Client: The target is an Imm26 family immunity protein from Bacillaceae: MGKKKHDVKVGDVFYIKINGEDKYSYGQVISLGETSECIIIFDITSNSHPEINDIVKNPILFLAQTVTVKIEDNEWGYLGNIDIPDNLTLPEYISDTLDGKVILSYKGEILRKATNDEIETLTTLKSCSPAIVEDAVNSKYGKEEWYPYLDNLLYKK

The starting design is a 67-residue minibinder: DEFAELVRALREAARDGASREELGRIAKEYFPDEEAIERLVEAARRGGLNPFDVMIRLLVSFRLEQQ

Backbone model:
Amino acid sequence: MGKKKHDVKVGDVFYIKINGEDKYSYGQVISLGETSECIIIFDITSNSHPEINDIVKNPILFLAQTVTVKIEDNEWGYLGNIDIPDNLTLPEYISDTLDGKVILSYKGEILRKATNDEIETLTTLKSCSPAIVEDAVNSKYGKEEWYPYLDNLLYKK
Amino acid sequence: DEFAELVRALREAARDGASREELGRIAKEYFPDEEAIERLVEAARRGGLNPFDVMIRLLVSFRLEQQ
Repeated sequence: MGKKKHDVKVGDVFYIKINGEDKYSYGQVISLGETSECIIIFDITSNSHPEINDIVKNPILFLAQTVTVKIEDNEWGYLGNIDIPDNLTLPEYISDTLDGKVILSYKGEILRKATNDEIETLTTLKSCSPAIVEDAVNSKYGKEEWYPYLDNLLYKK
Repeated sequence: DEFAELVRALREAARDGASREELGRIAKEYFPDEEAIERLVEAARRGGLNPFDVMIRLLVSFRLEQQ
């Protein structure tokens, strides 16, 4: 039958080929939510896959609320699984909805209606497709042009 | 359940390159307020939101309606 999909888990380490270059970027799955998944991309490239324990020691370059379909379909390669960083702080986000409510979300899960203070202070969720994650790594490490939407992926400790 | 069906339908369409408008058409099968969907799709078009932003906002909205 068809090729089996990868069953994505928190802690999965993966790679993305950099277009037009002999090197890869690397990331890790941080959370699996009911509406979306969170990944990070490490600030490292290599032409041969390092050990996953070495990959995850690098600074975090990007954090994205996305979907893991390209990992599931093996378009982004799987390298192994290791615990996510202990000190990783994930942001809470606010989002508009169809009925005009503003909700608070965390790790792709709806928590509750946002308070007025949260609406004023928290970042609006700007999710990205896997293609936008690819644009980010190809702009940072390859030959593609950085465009302003990609600023939303930059990790802020 | 119906949420799982919506997730699958929207993710498959978005993966296949569905436009904001096509994602909205799919969502109309799952939401009673079609005008709200049309407003979201048009606002996304004007604001330059990519189709995945549309998909995520639709999924969040559906989950809230289920309670």

Where does it sit?

Consultant: Mostly with its fourth helix against the target's Leu98, Ile103, Ile110 and the loop around Ser127. Its first helix faces the target's acidic Glu34, Glu37 and Asp73. All structures here are computed, as is every verdict on whether binding grows, shrinks or holds, and nothing is measured.

Client: What happens if the binder's phenylalanine 3 goes to aspartate and arginine 63 to glutamate?

Consultant: Predicted affinity falls, and the variant has no reliable pose. Originally Phe3 rests against the target's Glu34 and Arg63 forms a salt bridge with it. Two new acids near that carboxylate would probably repel it.

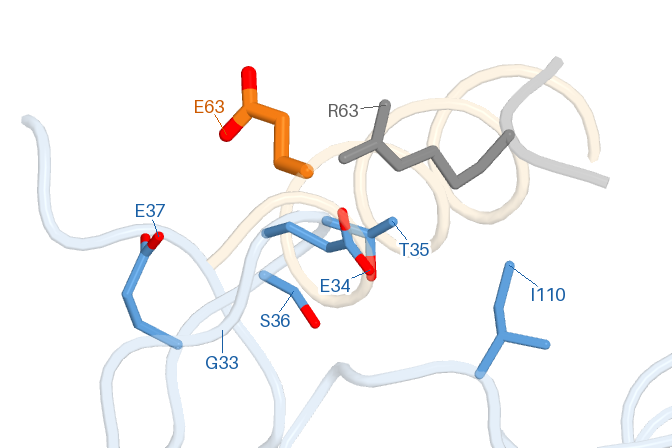
Arginine 63 to glutamate, overlaid on the earlier pose near target Glu34 and Ile110, with the old side chain gray, the new orange and target residues blue. In every panel, a dashed line is a polar contact in that particular model; some don't hold up in repeat predictions, and the text doesn't count them.

Client: How about arginine 11 to lysine, aspartate 53 to arginine, valine 60 to tyrosine and leucine 64 to valine?

Consultant: These are predicted to weaken binding, leaving the placement uncertain. Asp53 normally hydrogen-bonds to the target's Ser127 and Tyr149, which a long cation may be unable to do. But the bridge to target Glu37 and the packing on Ile103 and Ile110 are also in play, so no single cause emerges.

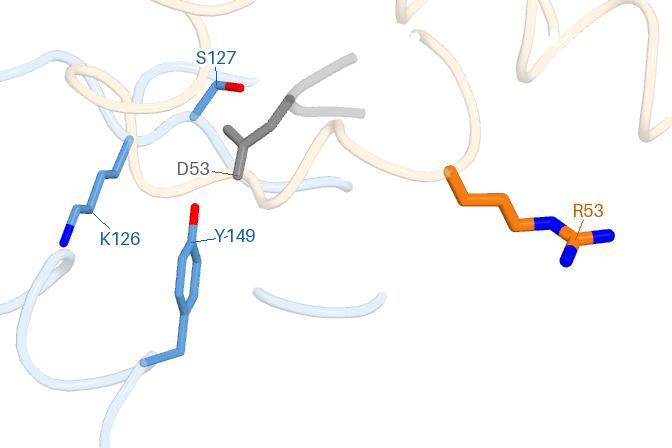
Aspartate 53 to arginine, overlaid on the earlier pose beside target Ser127 and Tyr149.

Client: And phenylalanine 52 to valine with leucine 64 to proline?

Consultant: Predicted affinity is lower, with no dependable pose. Valine would cover less of the target's Val67, Cys128 and Ser129 than the ring does. Proline could also distort the fourth helix where Leu64 meets target Ile103 and Ile110.

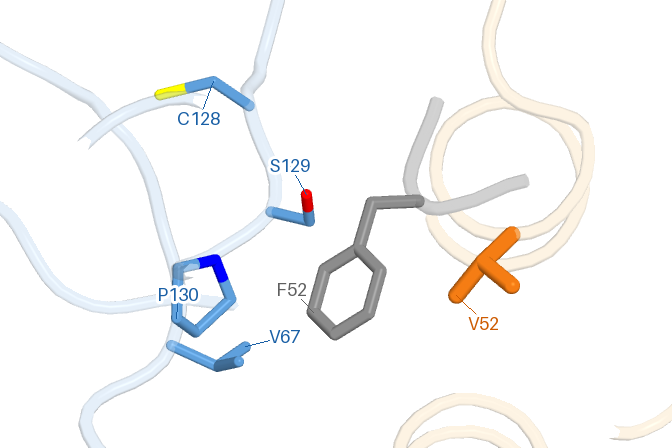
Phenylalanine 52 to valine, overlaid on the earlier pose near target Val67, Cys128 and Ser129.

Client: What of arginine 15 to lysine and leucine 59 to phenylalanine?

Consultant: Predicted affinity drops, and the new contacts are unclear. Lysine keeps the charge with which Arg15 pairs with the target's Asp73 and Glu75, though with different geometry. A ring at 59 might crowd target Thr35, where leucine fits.

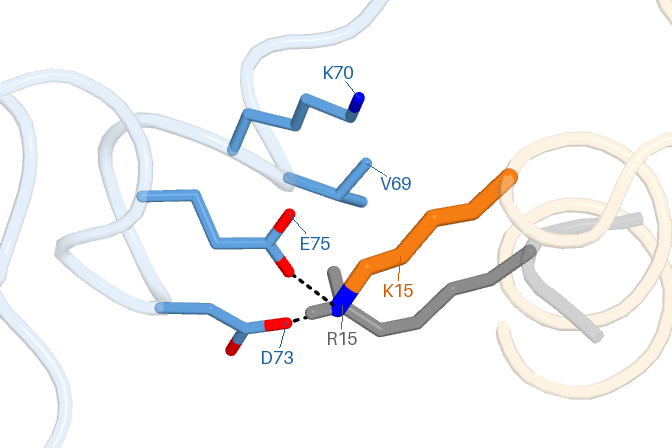
Arginine 15 to lysine near target Asp73 and Glu75.

Client: Suppose isoleucine 37 goes to valine and leucine 40 to phenylalanine?

Consultant: Predicted affinity rises, and this variant becomes the running best. Both original side chains, in the third helix, lie against the target's Leu98. Now Val37 only grazes it while Phe40 stays in contact, and binder Asn50 leaves target Ile132. The smaller and larger side chains may fit better together around Leu98, but the contacts alone don't explain the gain.

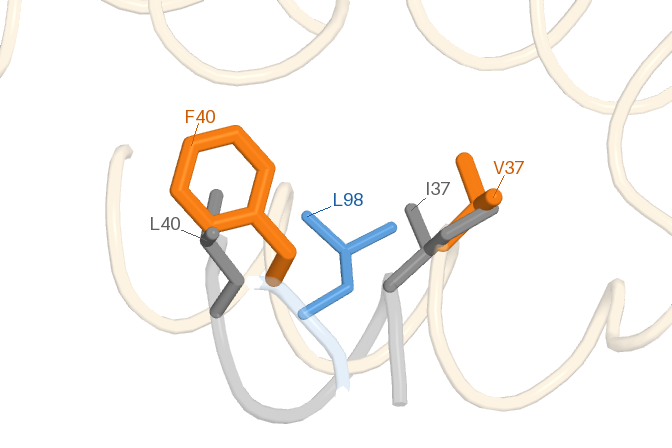
Leucine 40 to phenylalanine and isoleucine 37 to valine at target Leu98.

Client: From there, what about phenylalanine 3 to tyrosine, arginine 57 to glutamate, valine 60 to glutamate and leucine 64 to arginine?

Consultant: Predicted affinity falls sharply, and no convincing complex forms in the prediction. Val60 and Leu64 cover the target's Ile103 and Ile110. Burying charges against such hydrocarbon means stripping away their water, a plausible penalty, although the other two substitutions may contribute.

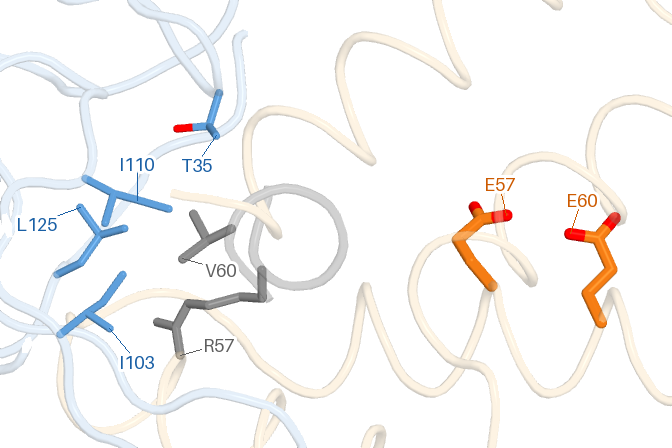
Arginine 57 to glutamate and valine 60 to glutamate, overlaid on the earlier pose near target Leu125, Ile103 and Ile110.

Client: Phenylalanine 3 to asparagine, with glutamine 67 to phenylalanine?

Consultant: That is predicted to weaken binding greatly, with the pose in doubt. Asparagine removes the ring that leans on the target's Glu34. The binder's terminal Gln67 has no lasting target contact, so the contacts say little about a ring there.

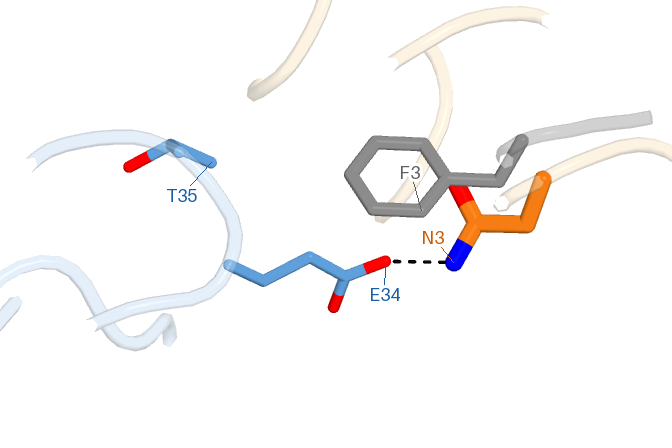
Phenylalanine 3 to asparagine beside target Glu34 and Thr35.

Client: And isoleucine 56 to asparagine with glutamine 67 to tyrosine?

Consultant: Predicted affinity is much lower, and the binder cannot be placed reliably. Ile56 sits against the target's Ser36, and a polar amide may suit that covered spot poorly. This variant also ends in an aromatic residue, so the cause stays open.

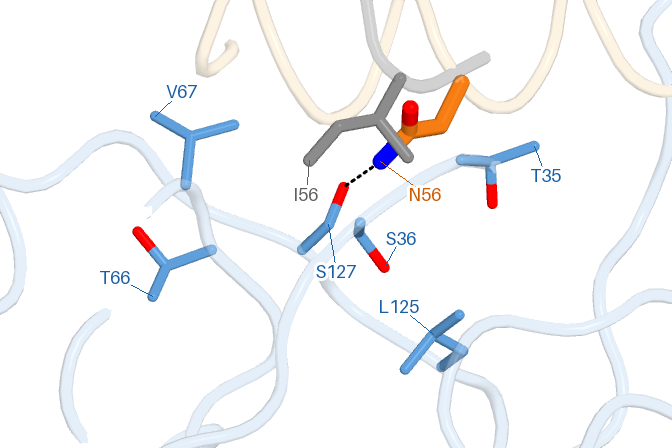
Isoleucine 56 to asparagine near target Ser36 and Leu125.

Client: What does arginine 11 to lysine do alongside valine 60 to isoleucine?

Consultant: The pair is predicted to strengthen binding, and both substitutions join the running best. Lys11 keeps the salt bridge to the target's Glu37 and adds packing on Val67. Ile60 leaves target Thr35 but stays on Ile103 and Ile110, where its extra carbon may fill space better.

Elsewhere, binder Asn50 gains a hydrogen bond to target Tyr149 and Ile56 reaches Leu125, while binder Leu58 and Leu64 lose target Leu98 and Thr97 respectively. Since the failed earlier variant also has Lys11, lysine is unlikely to have been its main problem.

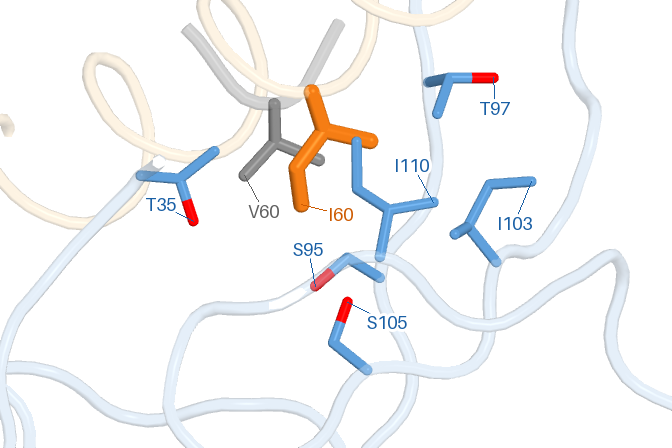
Valine 60 to isoleucine near target Thr35, Ile103 and Ile110.

Client: What about valine 7 to leucine, valine 37 to leucine, aspartate 53 to asparagine and isoleucine 56 to methionine?

Consultant: Predicted affinity drops steeply, without a trustworthy pose. Asp53 hydrogen-bonds to both backbone and side chain of the target's Ser127, and asparagine turns one accepting oxygen into a donor group. That could upset the network, or the three longer hydrophobic side chains could crowd the fit.

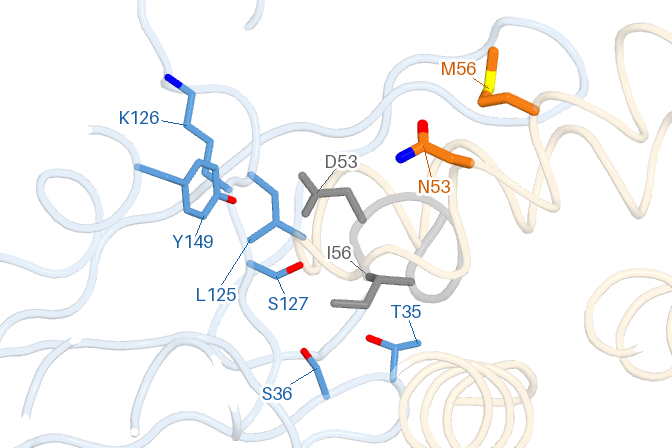
Aspartate 53 to asparagine and isoleucine 56 to methionine, overlaid on the earlier pose near target Ser36, Leu125 and Ser127.

Client: Valine 7 to histidine and arginine 63 to histidine?

Consultant: Together they are predicted to weaken binding severely, and the arrangement becomes uncertain. Histidine is shorter than arginine and mostly neutral, so it probably cannot replace Arg63's bridge to the target's Glu34. A ring at 7, where valine just brushes Glu34, may also be too bulky.

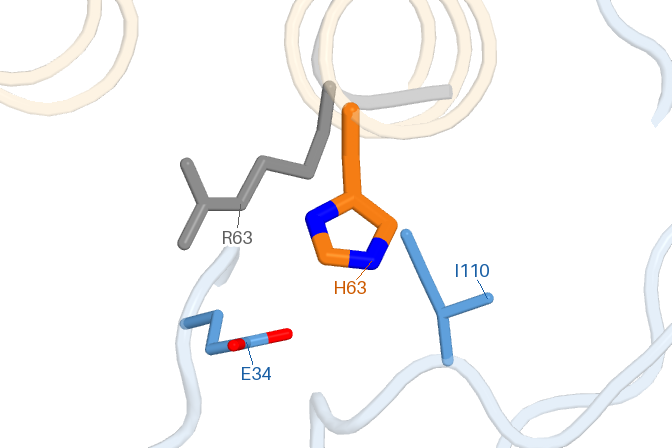
Arginine 63 to histidine near target Glu34 and Ile110.

Client: How does glutamate 12 to arginine fare with arginine 15 to glycine?

Consultant: Predicted affinity is about the same, so the running best stands. Gly15 gives up the bridges to the target's Asp73 and Glu75. Position 12, previously without a stable contact, takes over Asp73 and the packing on Val69, though near the target's like-charged Lys5. Moving the charge one helical turn seems to be an even trade.

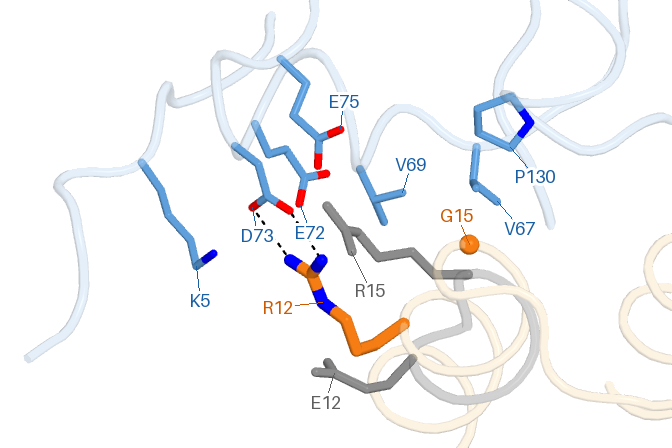
Arginine 15 to glycine and glutamate 12 to arginine near target Val69, Asp73 and Glu75.

Client: And lysine 11 to glycine, valine 37 to alanine, phenylalanine 40 to methionine and phenylalanine 52 to leucine?

Consultant: Predicted affinity is far lower, with no credible pose. All four side chains shrink. That removes the charge facing target Glu37, thins the cover over Leu98 and takes away the ring spanning target Thr66, Val67 and Cys128 to Pro130. Any of these losses could matter.

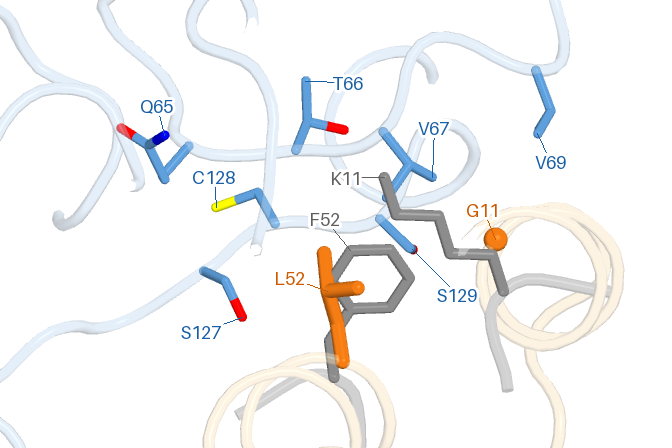
Phenylalanine 52 to leucine and lysine 11 to glycine near target Thr66, Val67 and Cys128.

Client: What if glutamate 12 to arginine comes with proline 32 to glutamate?

Consultant: Predicted affinity is essentially unchanged, and neither substitution is kept. Arg12 bridges to the target's Glu72 and Asp73, while the binder's loop position 32 stays off the interface. Repulsion from target Lys5 may offset the new bridges, which shows that added contacts need not raise predicted affinity.

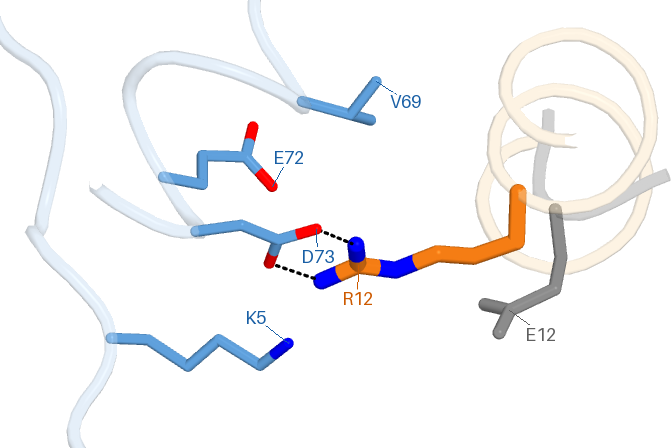
Glutamate 12 to arginine near target Lys5, Glu72 and Asp73.

Client: Arginine 15 to histidine with arginine 57 to tyrosine?

Consultant: Predicted affinity falls a long way, and the pose is unresolved. In the running best, Arg15 pairs with the target's Asp73 and Glu75, and Arg57 with Asp96. Both charges go with nothing to compensate, which probably suits this acidic surface badly.

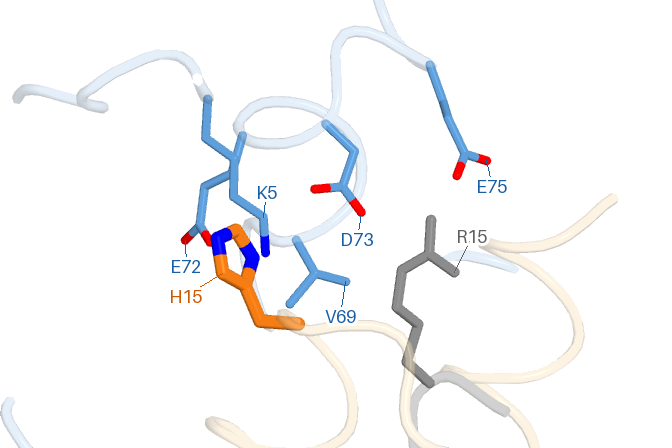
Arginine 15 to histidine, overlaid on the earlier pose near target Asp73 and Glu75.

Client: And lysine 11 to tyrosine with arginine 57 to phenylalanine?

Consultant: These are predicted to weaken binding markedly, again without a settled pose. Neutral rings cannot reproduce the salt bridges to the target's Glu37 and Asp96, and their bulk may add to the cost.

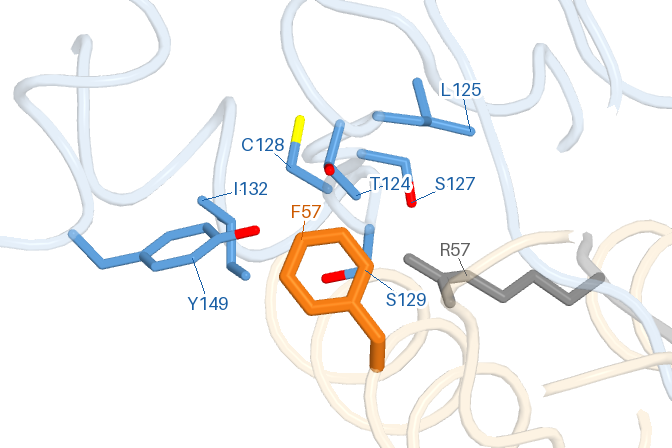
Arginine 57 to phenylalanine, overlaid on the earlier pose near target Leu125 and Ser127.

Client: What about valine 7 to serine, glutamate 12 to arginine, arginine 15 to glycine and isoleucine 56 to valine?

Consultant: Predicted affinity is much higher, and all four enter the running best. Where valine hardly reaches the target's Glu34, Ser7 hydrogen-bonds to its backbone. Binder Lys11 gains a hydrogen bond to the backbone of target Gly33 and packs against Thr35 and Glu37. Arg12 bridges to target Glu72 and Asp73, Gly15 makes only glancing contacts, and Val56 keeps target Leu125 but leaves Ser36.

The substitutions at 12 and 15 make little difference by themselves, so the gain seems to need Ser7, Val56 or both. Smaller side chains may let the first helix settle closer to the target's loop around Glu34.

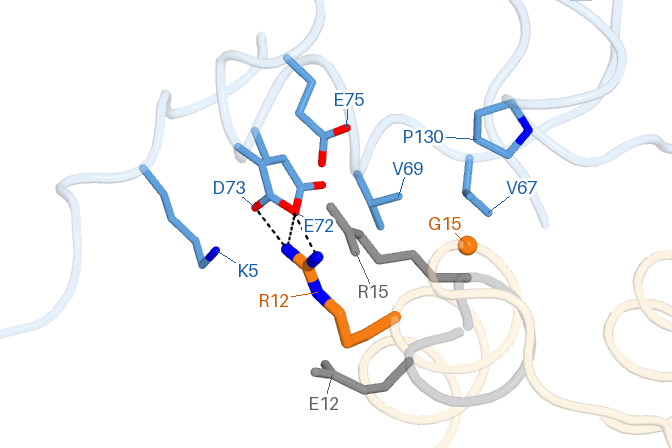
Arginine 15 to glycine and glutamate 12 to arginine near target Val69, Glu72 and Asp73.

Client: Which design comes out best overall?

Consultant: That one, with a confidently modelled interface and predicted affinity far above the start. It carries Ser7, Lys11, Arg12, Gly15, Val37, Phe40, Val56 and Ile60: DEFAELSRALKRAAGDGASREELGRIAKEYFPDEEAVERFVEAARRGGLNPFDVMVRLLISFRLEQQ

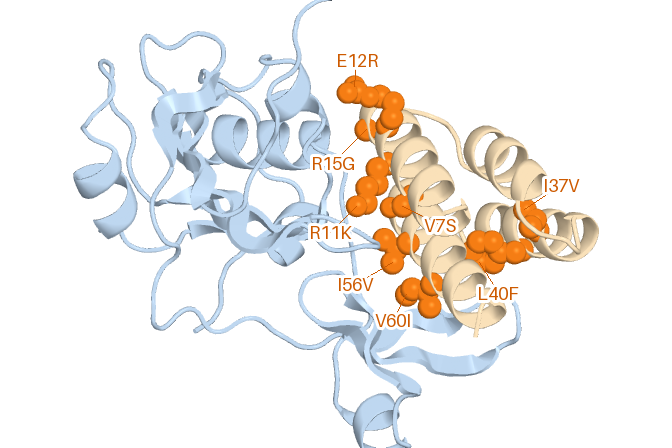
The final complex, with the target pale blue, the binder pale orange and side chains that differ from the start as orange spheres.

Client: So what does this target want from a binder?

Consultant: The predictions favor a hydrophobic core, with binder Phe52 over target Val67 and Cys128 to Pro130, Phe31 and Phe40 at Leu98, Val56 at Leu125, and Ile60 and Leu64 on the patch around Ile103. They favor hydrogen bonds from binder Asp53 to target Ser127, and from a small polar residue at 7 to the Glu34 backbone. Around these belong positive charges: binder 11 for target Glu37, 12 or 15 for Asp73, 57 for Asp96 and 63 for Glu34.

They disfavor acids facing Glu34, charges on the hydrophobic patch, proline in the fourth helix, a smaller residue at 52, and rings replacing the bridging cations. Every variant combines substitutions, so these preferences are inferences about individual positions.